The target was acyl-coenzyme A thioesterase 13 from corals of the family Pocilloporidae, and the starting design was an 88-residue minibinder. The site lay mainly along a helical stretch near the target's amino terminus. All structures and binding outcomes described here were computed, and none came from an assay.

Target sequence: MYAYISYHLEDRNMSTNVARNVIRQILASYRSTKGFDRVGRKIELLSMSEGKASFKMKVEESHQNPMGNLHGGMTATLIDMLTTVVTFTLPPHKPGVSVNLSISYLRPVPVGEDVTINAEVIKMGRTLVFTTGELLNKDGKLVAKASHTKFIGEGQPTPFTDKQES

Starting binder sequence: MLKRYSKEELAKFSDEELVAVLNEILGGDVNLTLESVLNFTSEDIDRMFEKHRKRSEKAGDYQMFFRGLMMMFWILLILYERKRRRRR

Binder helices 4 and 5 initially covered the target from Asp11 to Asp37, with helix 5 also reaching Phe88, His93 and Phe160. Each variant was compared with the parent sequence, the best design at that point, which changed only where stated. Replaced residues are the binder's, and the residues they contacted are the target's.

## Variant 1

Glutamate 50 to tyrosine was paired with arginine 67 to threonine. Glu50 had grazed Gln25, and Arg67 had rested on Phe160. In this variant, predicted recognition of the target was essentially intact. Tyr50 remained marginal and Thr67 made no steady contact, suggesting that the Phe160 contact was dispensable.

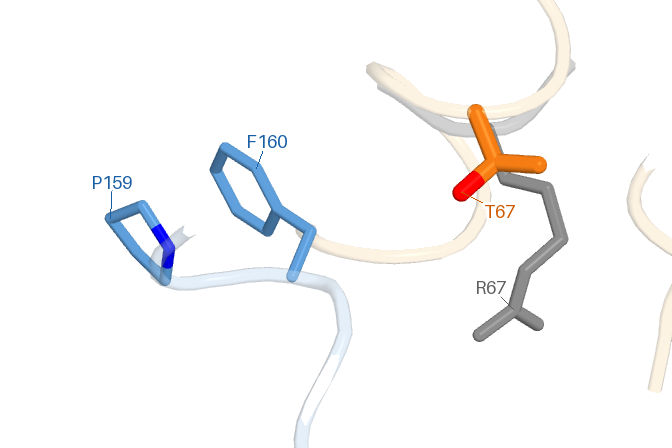
Arginine 67 to threonine near target Pro159 and Phe160, with the old side chain gray, the new one orange and target residues blue. Here and below, any dashes link polar atoms that lie close in one sampled model; some don't hold up in repeat predictions, and the text doesn't count them.

## Variant 2

The replacements were tyrosine 5 to isoleucine and arginine 53 to lysine. Tyr5 had brushed Phe160, while Arg53, in helix 4, had hydrogen-bonded to Gln25 and lain across Gln25, Ala28 and Ser29. The pair produced far weaker predicted binding. No reliable complex emerged, but the more extensive contacts of Arg53 made its loss the likelier cause.

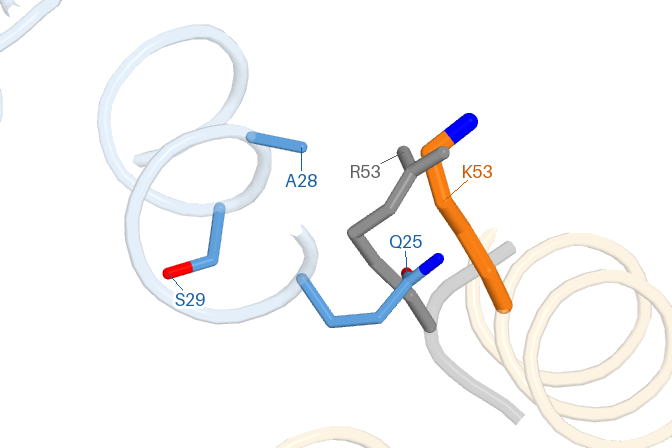
Arginine 53 to lysine beside target Gln25, Ala28 and Ser29.

## Variant 3

Serine 6 to aspartate and arginine 88 to alanine altered loop residues without steady target contacts. Put simply, the binder was predicted to stick about as before. Neither new residue engaged the target, although binder Arg84 gained contact with Tyr7.

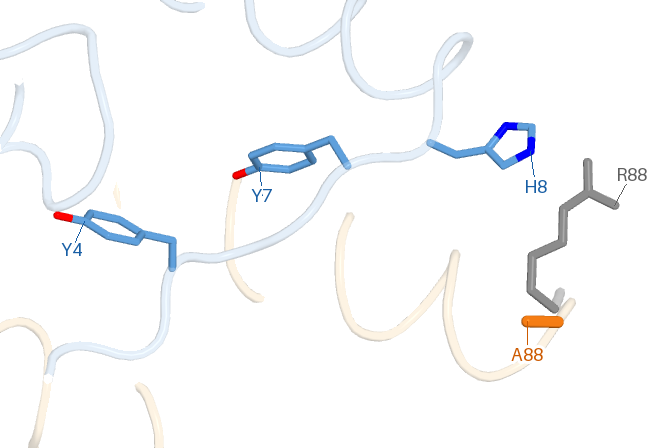
Arginine 88 to alanine near target Tyr4, Tyr7 and His8.

## Variant 4

Aspartate 46 to phenylalanine accompanied tryptophan 74 to aspartate. Asp46 had formed a hydrogen bond with Asn21 and a salt bridge with Arg24, and Trp74 had lain against His93 and Phe160. Predicted recognition was better, and this variant became the parent sequence.

Phe46 packed against Asn21 and Arg24, Asp74 hydrogen-bonded to His93, and binder Ser42 gained hydrogen bonding to Asn21. An aromatic ring can lie flat against amide and guanidinium groups, which may have outweighed an exposed salt bridge, but neither replacement was tested alone.

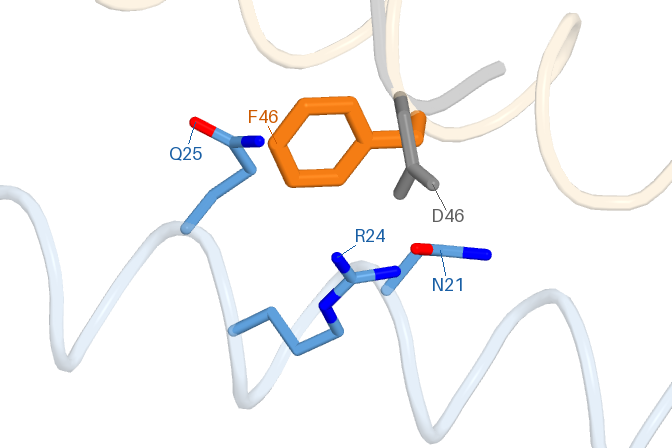
Aspartate 46 to phenylalanine beside target Asn21, Arg24 and Gln25.

## Variant 5

Threonine 41 to serine was combined with glutamate 57 to asparagine. Thr41 had no steady partner, whereas Glu57 had both packed against and hydrogen-bonded to Ser32. The result was weaker modelled binding. The shorter Asn57 kept only the hydrogen bond, and binder Ser42, next to the other replacement, lost its bonds to Asn21. Either loss could have contributed.

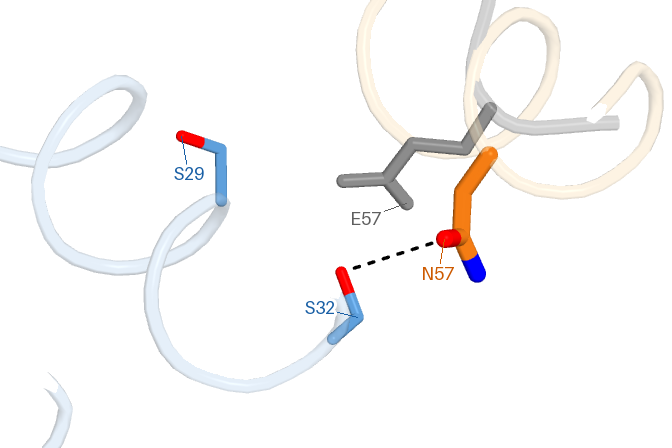
Glutamate 57 to asparagine near target Ser29 and Ser32.

## Variant 6

Phenylalanine 46 to leucine and lysine 83 to glutamate changed the ring on Asn21 and Arg24 and a residue that skimmed Tyr7. The binder was expected to stick less tightly. Leu46 reached Asn21 but not Arg24, Glu83 had no steady contact, and binder Ser42 again lost its bonds to Asn21. Leucine probably offered too little flat surface.

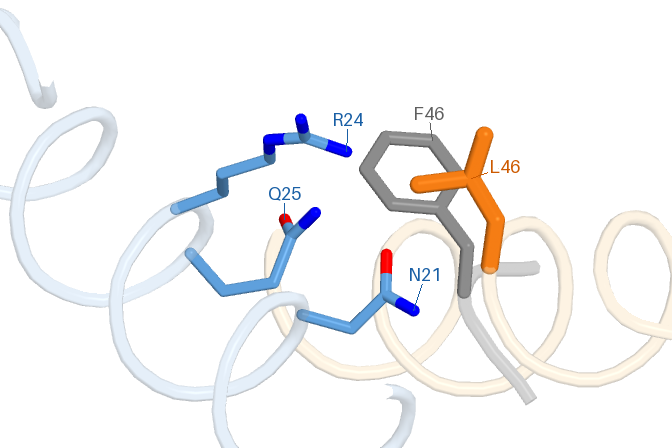
Phenylalanine 46 to leucine beside target Asn21, Arg24 and Gln25.

## Variant 7

Helix 5 received phenylalanine 73 to glutamine and tyrosine 80 to methionine. Phe73 had contacted Val18, Ala19, Val22, Thr89 and His93, and Tyr80 had covered Met14 and Val18. Computed recognition was about unchanged. Gln73 retained Val18, Val22 and His93 and hydrogen-bonded to the Phe88 backbone, while Met80 kept Met14. Neither position appeared to require a ring.

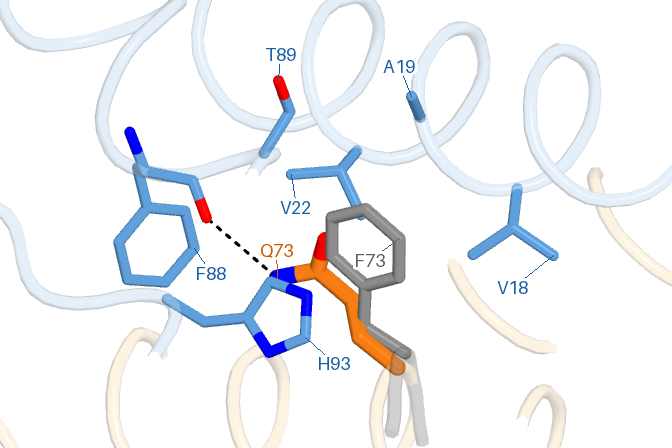
Phenylalanine 73 to glutamine among target Val18, Ala19, Val22, Phe88, Thr89 and His93.

## Variant 8

Phenylalanine 49 to leucine was made with arginine 67 to isoleucine. Phe49 had sat against Val18, Asn21, Val22 and Gln25, and in this parent Arg67 formed a salt bridge with Asp162. Together they produced tighter predicted binding, and both were carried forward. Leu49 kept its neighbors except Val18, and Ile67 only grazed Phe160. These reduced contacts did not explain the gain.

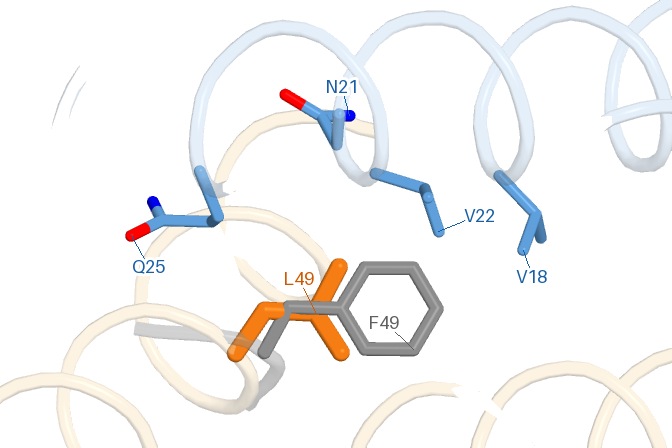
Phenylalanine 49 to leucine beside target Val18, Asn21, Val22 and Gln25.

## Variant 9

The replacements were lysine 83 to glutamine, arginine 84 to asparagine and arginine 88 to tyrosine. Lys83 and Arg84 had made backbone hydrogen bonds with Tyr7, and Arg84 also packed against Tyr7 and Asp11, forming a salt bridge with the latter. Arg88 had no steady contact. The binder was predicted to hold the target less tightly. None of the new residues engaged it steadily, suggesting that this end of helix 5 had lost an anchor.

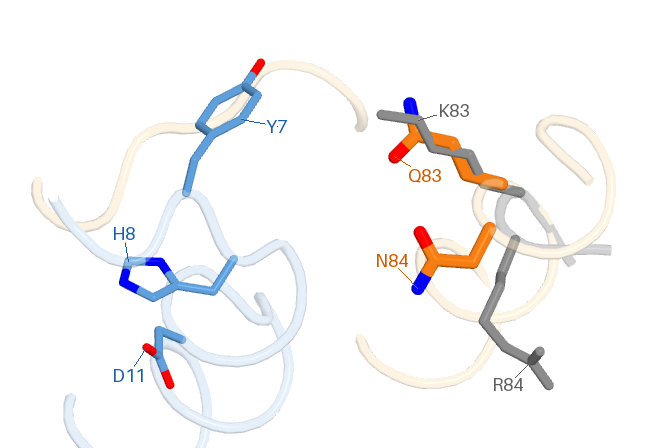
Arginine 84 to asparagine and lysine 83 to glutamine near target Tyr7, His8 and Asp11.

## Variant 10

Lysine 7 to valine, methionine 70 to phenylalanine and phenylalanine 73 to methionine were introduced together. Lys7 had brushed Pro91, Met70 had touched Phe88, and Phe73 had contacted Val18, Ala19, Val22, Thr89 and His93. Modelled recognition improved, and this became the parent sequence.

Val7 had no steady contact. Phe70 packed against Phe88, and Met73 met Val18, Val22, Phe88 and His93. Swapping the ring and the flexible chain may have fitted this largely nonpolar patch better, although no single replacement could be credited.

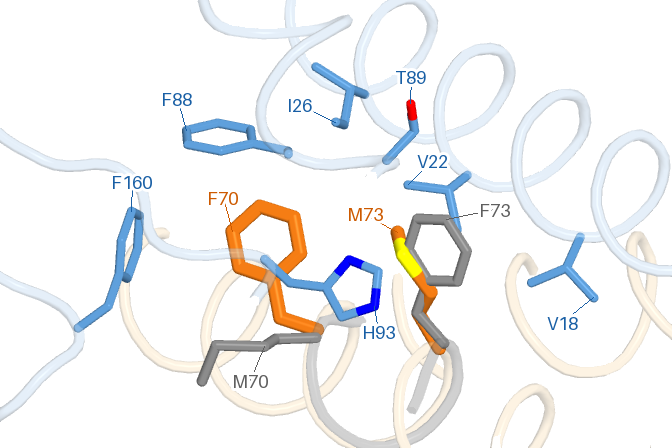
Phenylalanine 73 to methionine and methionine 70 to phenylalanine near target Val18, Val22, Phe88 and His93.

## Variant 11

Glutamine 63 to serine joined phenylalanine 70 to tyrosine and arginine 84 to glutamine. Gln63 had no steady partner, Phe70 had lain on Phe88, and Arg84 had engaged Tyr7 and Asp11. The combination produced weaker computed binding. Tyr70 kept Phe88 and added His93, but Gln84 merely skimmed His8 and Asp11. The lost salt bridge was a plausible cause, though a cost from the tyrosine hydroxyl was not excluded.

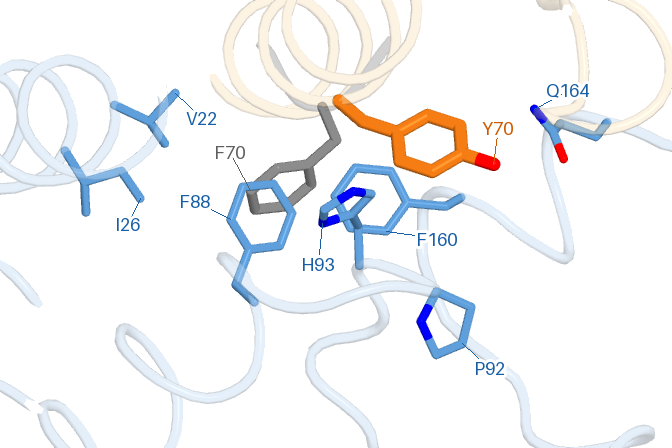
Phenylalanine 70 to tyrosine near target Phe88, Pro92 and His93.

## Variant 12

This variant carried methionine 1 to lysine, phenylalanine 46 to tryptophan and leucine 49 to phenylalanine. Met1 had grazed Ser166, Phe46 had packed against Asn21 and Arg24, and Leu49 against Asn21, Val22 and Gln25. The binder was expected to stick much as before. Trp46 covered Arg24 and Gln25, consistent with a preference for rings there. Phe49 matched the contacts of leucine, casting doubt on position 49 as the source of the gain in variant 8.

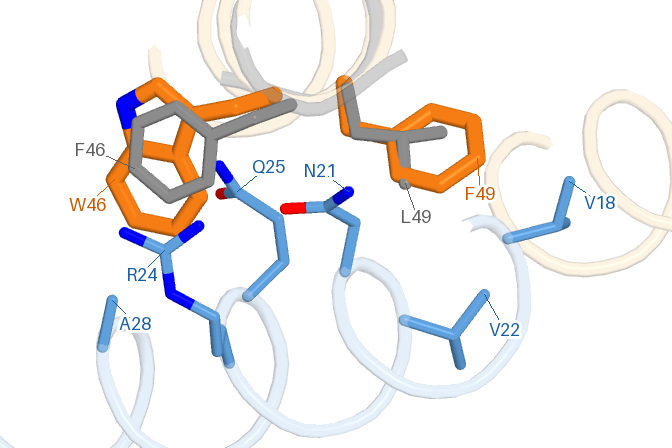
Phenylalanine 46 to tryptophan and leucine 49 to phenylalanine along target Asn21, Val22, Arg24 and Gln25.

## Variant 13

The replacements were glutamate 9 to threonine, phenylalanine 46 to arginine and arginine 53 to lysine. Glu9 had no steady contact, while Phe46 and Arg53 together had spanned Asn21 to Ser29. Predicted recognition was far poorer. Arg46 scarcely reached Asn21 and Gln25 and may have been repelled by target Arg24. Lys53 kept only Ala28, suggesting that positive charge alone could not substitute for arginine.

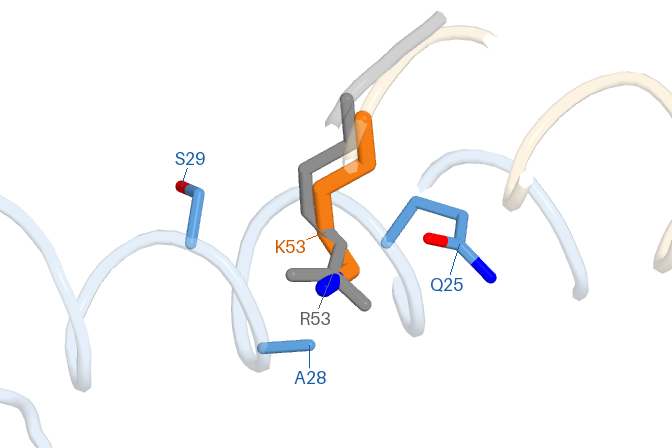
Arginine 53 to lysine beside target Gln25, Ala28 and Ser29.

## Variant 14

Isoleucine 45 to histidine was paired with arginine 53 to threonine. Ile45 had rested on Val18 and Asn21, and Arg53 on Gln25, Ala28 and Ser29. The outcome was much weaker modelled binding. His45 kept its neighbors, adding Leu9 and a hydrogen bond to Asn21. Thr53 still bonded to Gln25 but missed Ala28 and Ser29, implying that this bond alone was insufficient, although histidine might also have been costly beside nonpolar Val18.

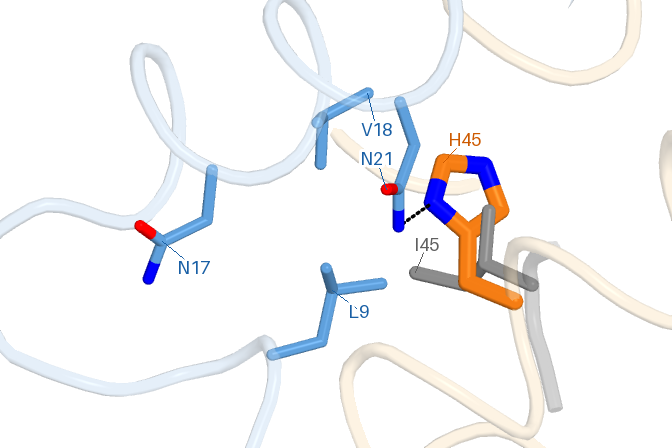
Isoleucine 45 to histidine near target Leu9, Asn17, Val18 and Asn21.

## Variant 15

Leucine 2 to phenylalanine changed a residue without steady contacts, and leucine 69 to isoleucine changed one lying on Val22 and Ile26. The binder was predicted to stick about equally well. Ile69 kept only Val22, so a similar aliphatic side chain appeared adequate.

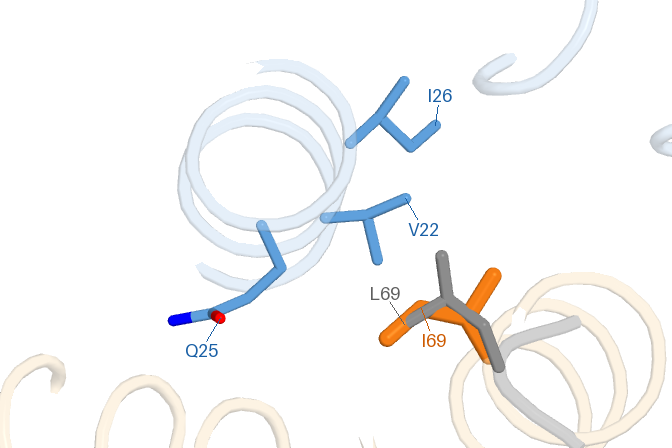
Leucine 69 to isoleucine beside target Val22, Gln25 and Ile26.

## Variant 16

Arginine 53 to tyrosine and arginine 84 to leucine altered the partners of Gln25, Ala28 and Ser29, and of Tyr7 and Asp11, respectively. Computed recognition was far poorer. Tyr53 touched Gln25 and Ser29 and hydrogen-bonded to Ser32, but lost Ala28 and the Gln25 bond. Leu84 lay against His8, Glu10 and Asp11 with no salt bridge. Bulk apparently did not compensate for the lost polar interactions.

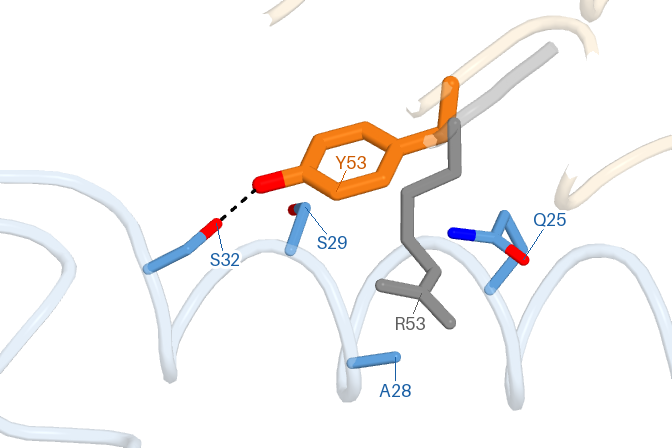
Arginine 53 to tyrosine beside target Gln25, Ala28, Ser29 and Ser32.

## Variant 17

Arginine 53 to methionine accompanied leucine 69 to phenylalanine. Arg53 had spanned Gln25, Ala28 and Ser29, and Leu69 had contacted Val22 and Ile26. These replacements produced far weaker predicted binding, with no dependable pose. Methionine lacks the hydrogen-bond donors of arginine, and Phe69 may have crowded the interface, but both explanations remained conjectural.

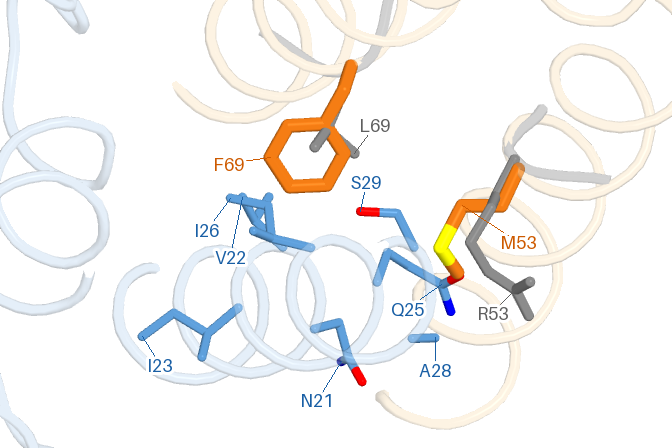
Arginine 53 to methionine and leucine 69 to phenylalanine, laid onto the parent's pose near target Val22, Gln25, Ile26, Ala28 and Ser29.

## Resulting design and site preferences

Variant 10 was the best overall, with a confidently modelled interface and far better predicted binding than the starting design. It carried Val7, Phe46, Leu49, Ile67, Phe70, Met73 and Asp74.

Final binder sequence: MLKRYSVEELAKFSDEELVAVLNEILGGDVNLTLESVLNFTSEDIFRMLEKHRKRSEKAGDYQMFFIGLFMMMDILLILYERKRRRRR

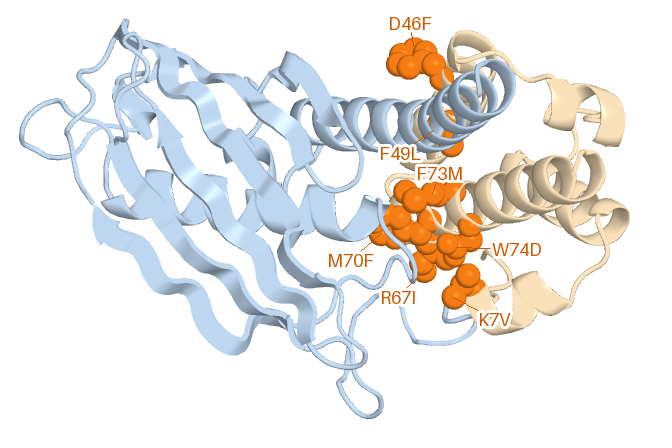
The final complex, with the target pale blue, the binder pale orange and side chains that differ from the start as orange spheres.

Because replacements always came in groups, individual preferences were inferred. The predictions most consistently favored arginine at binder position 53, long enough to cover target Ala28 and Ser29 while bonding to Gln25. Every variant lacking it fared far worse. They also favored an aromatic ring at position 46 against target Arg24, arginine at 84 opposite target Asp11 and, less firmly, glutamate at 57 beside target Ser32.

Between these anchors, the models favored nonpolar cover of target Val18, Val22, Ile26 and Phe88: leucine or phenylalanine at binder position 49, leucine or isoleucine at 69, and phenylalanine at 70 with methionine at 73, where glutamine was also tolerated in an earlier parent. Binder Asp74 supplied a hydrogen bond to target His93. The predictions argued against replacing binder Arg53, placing leucine or arginine at 46, or neutralizing Arg84.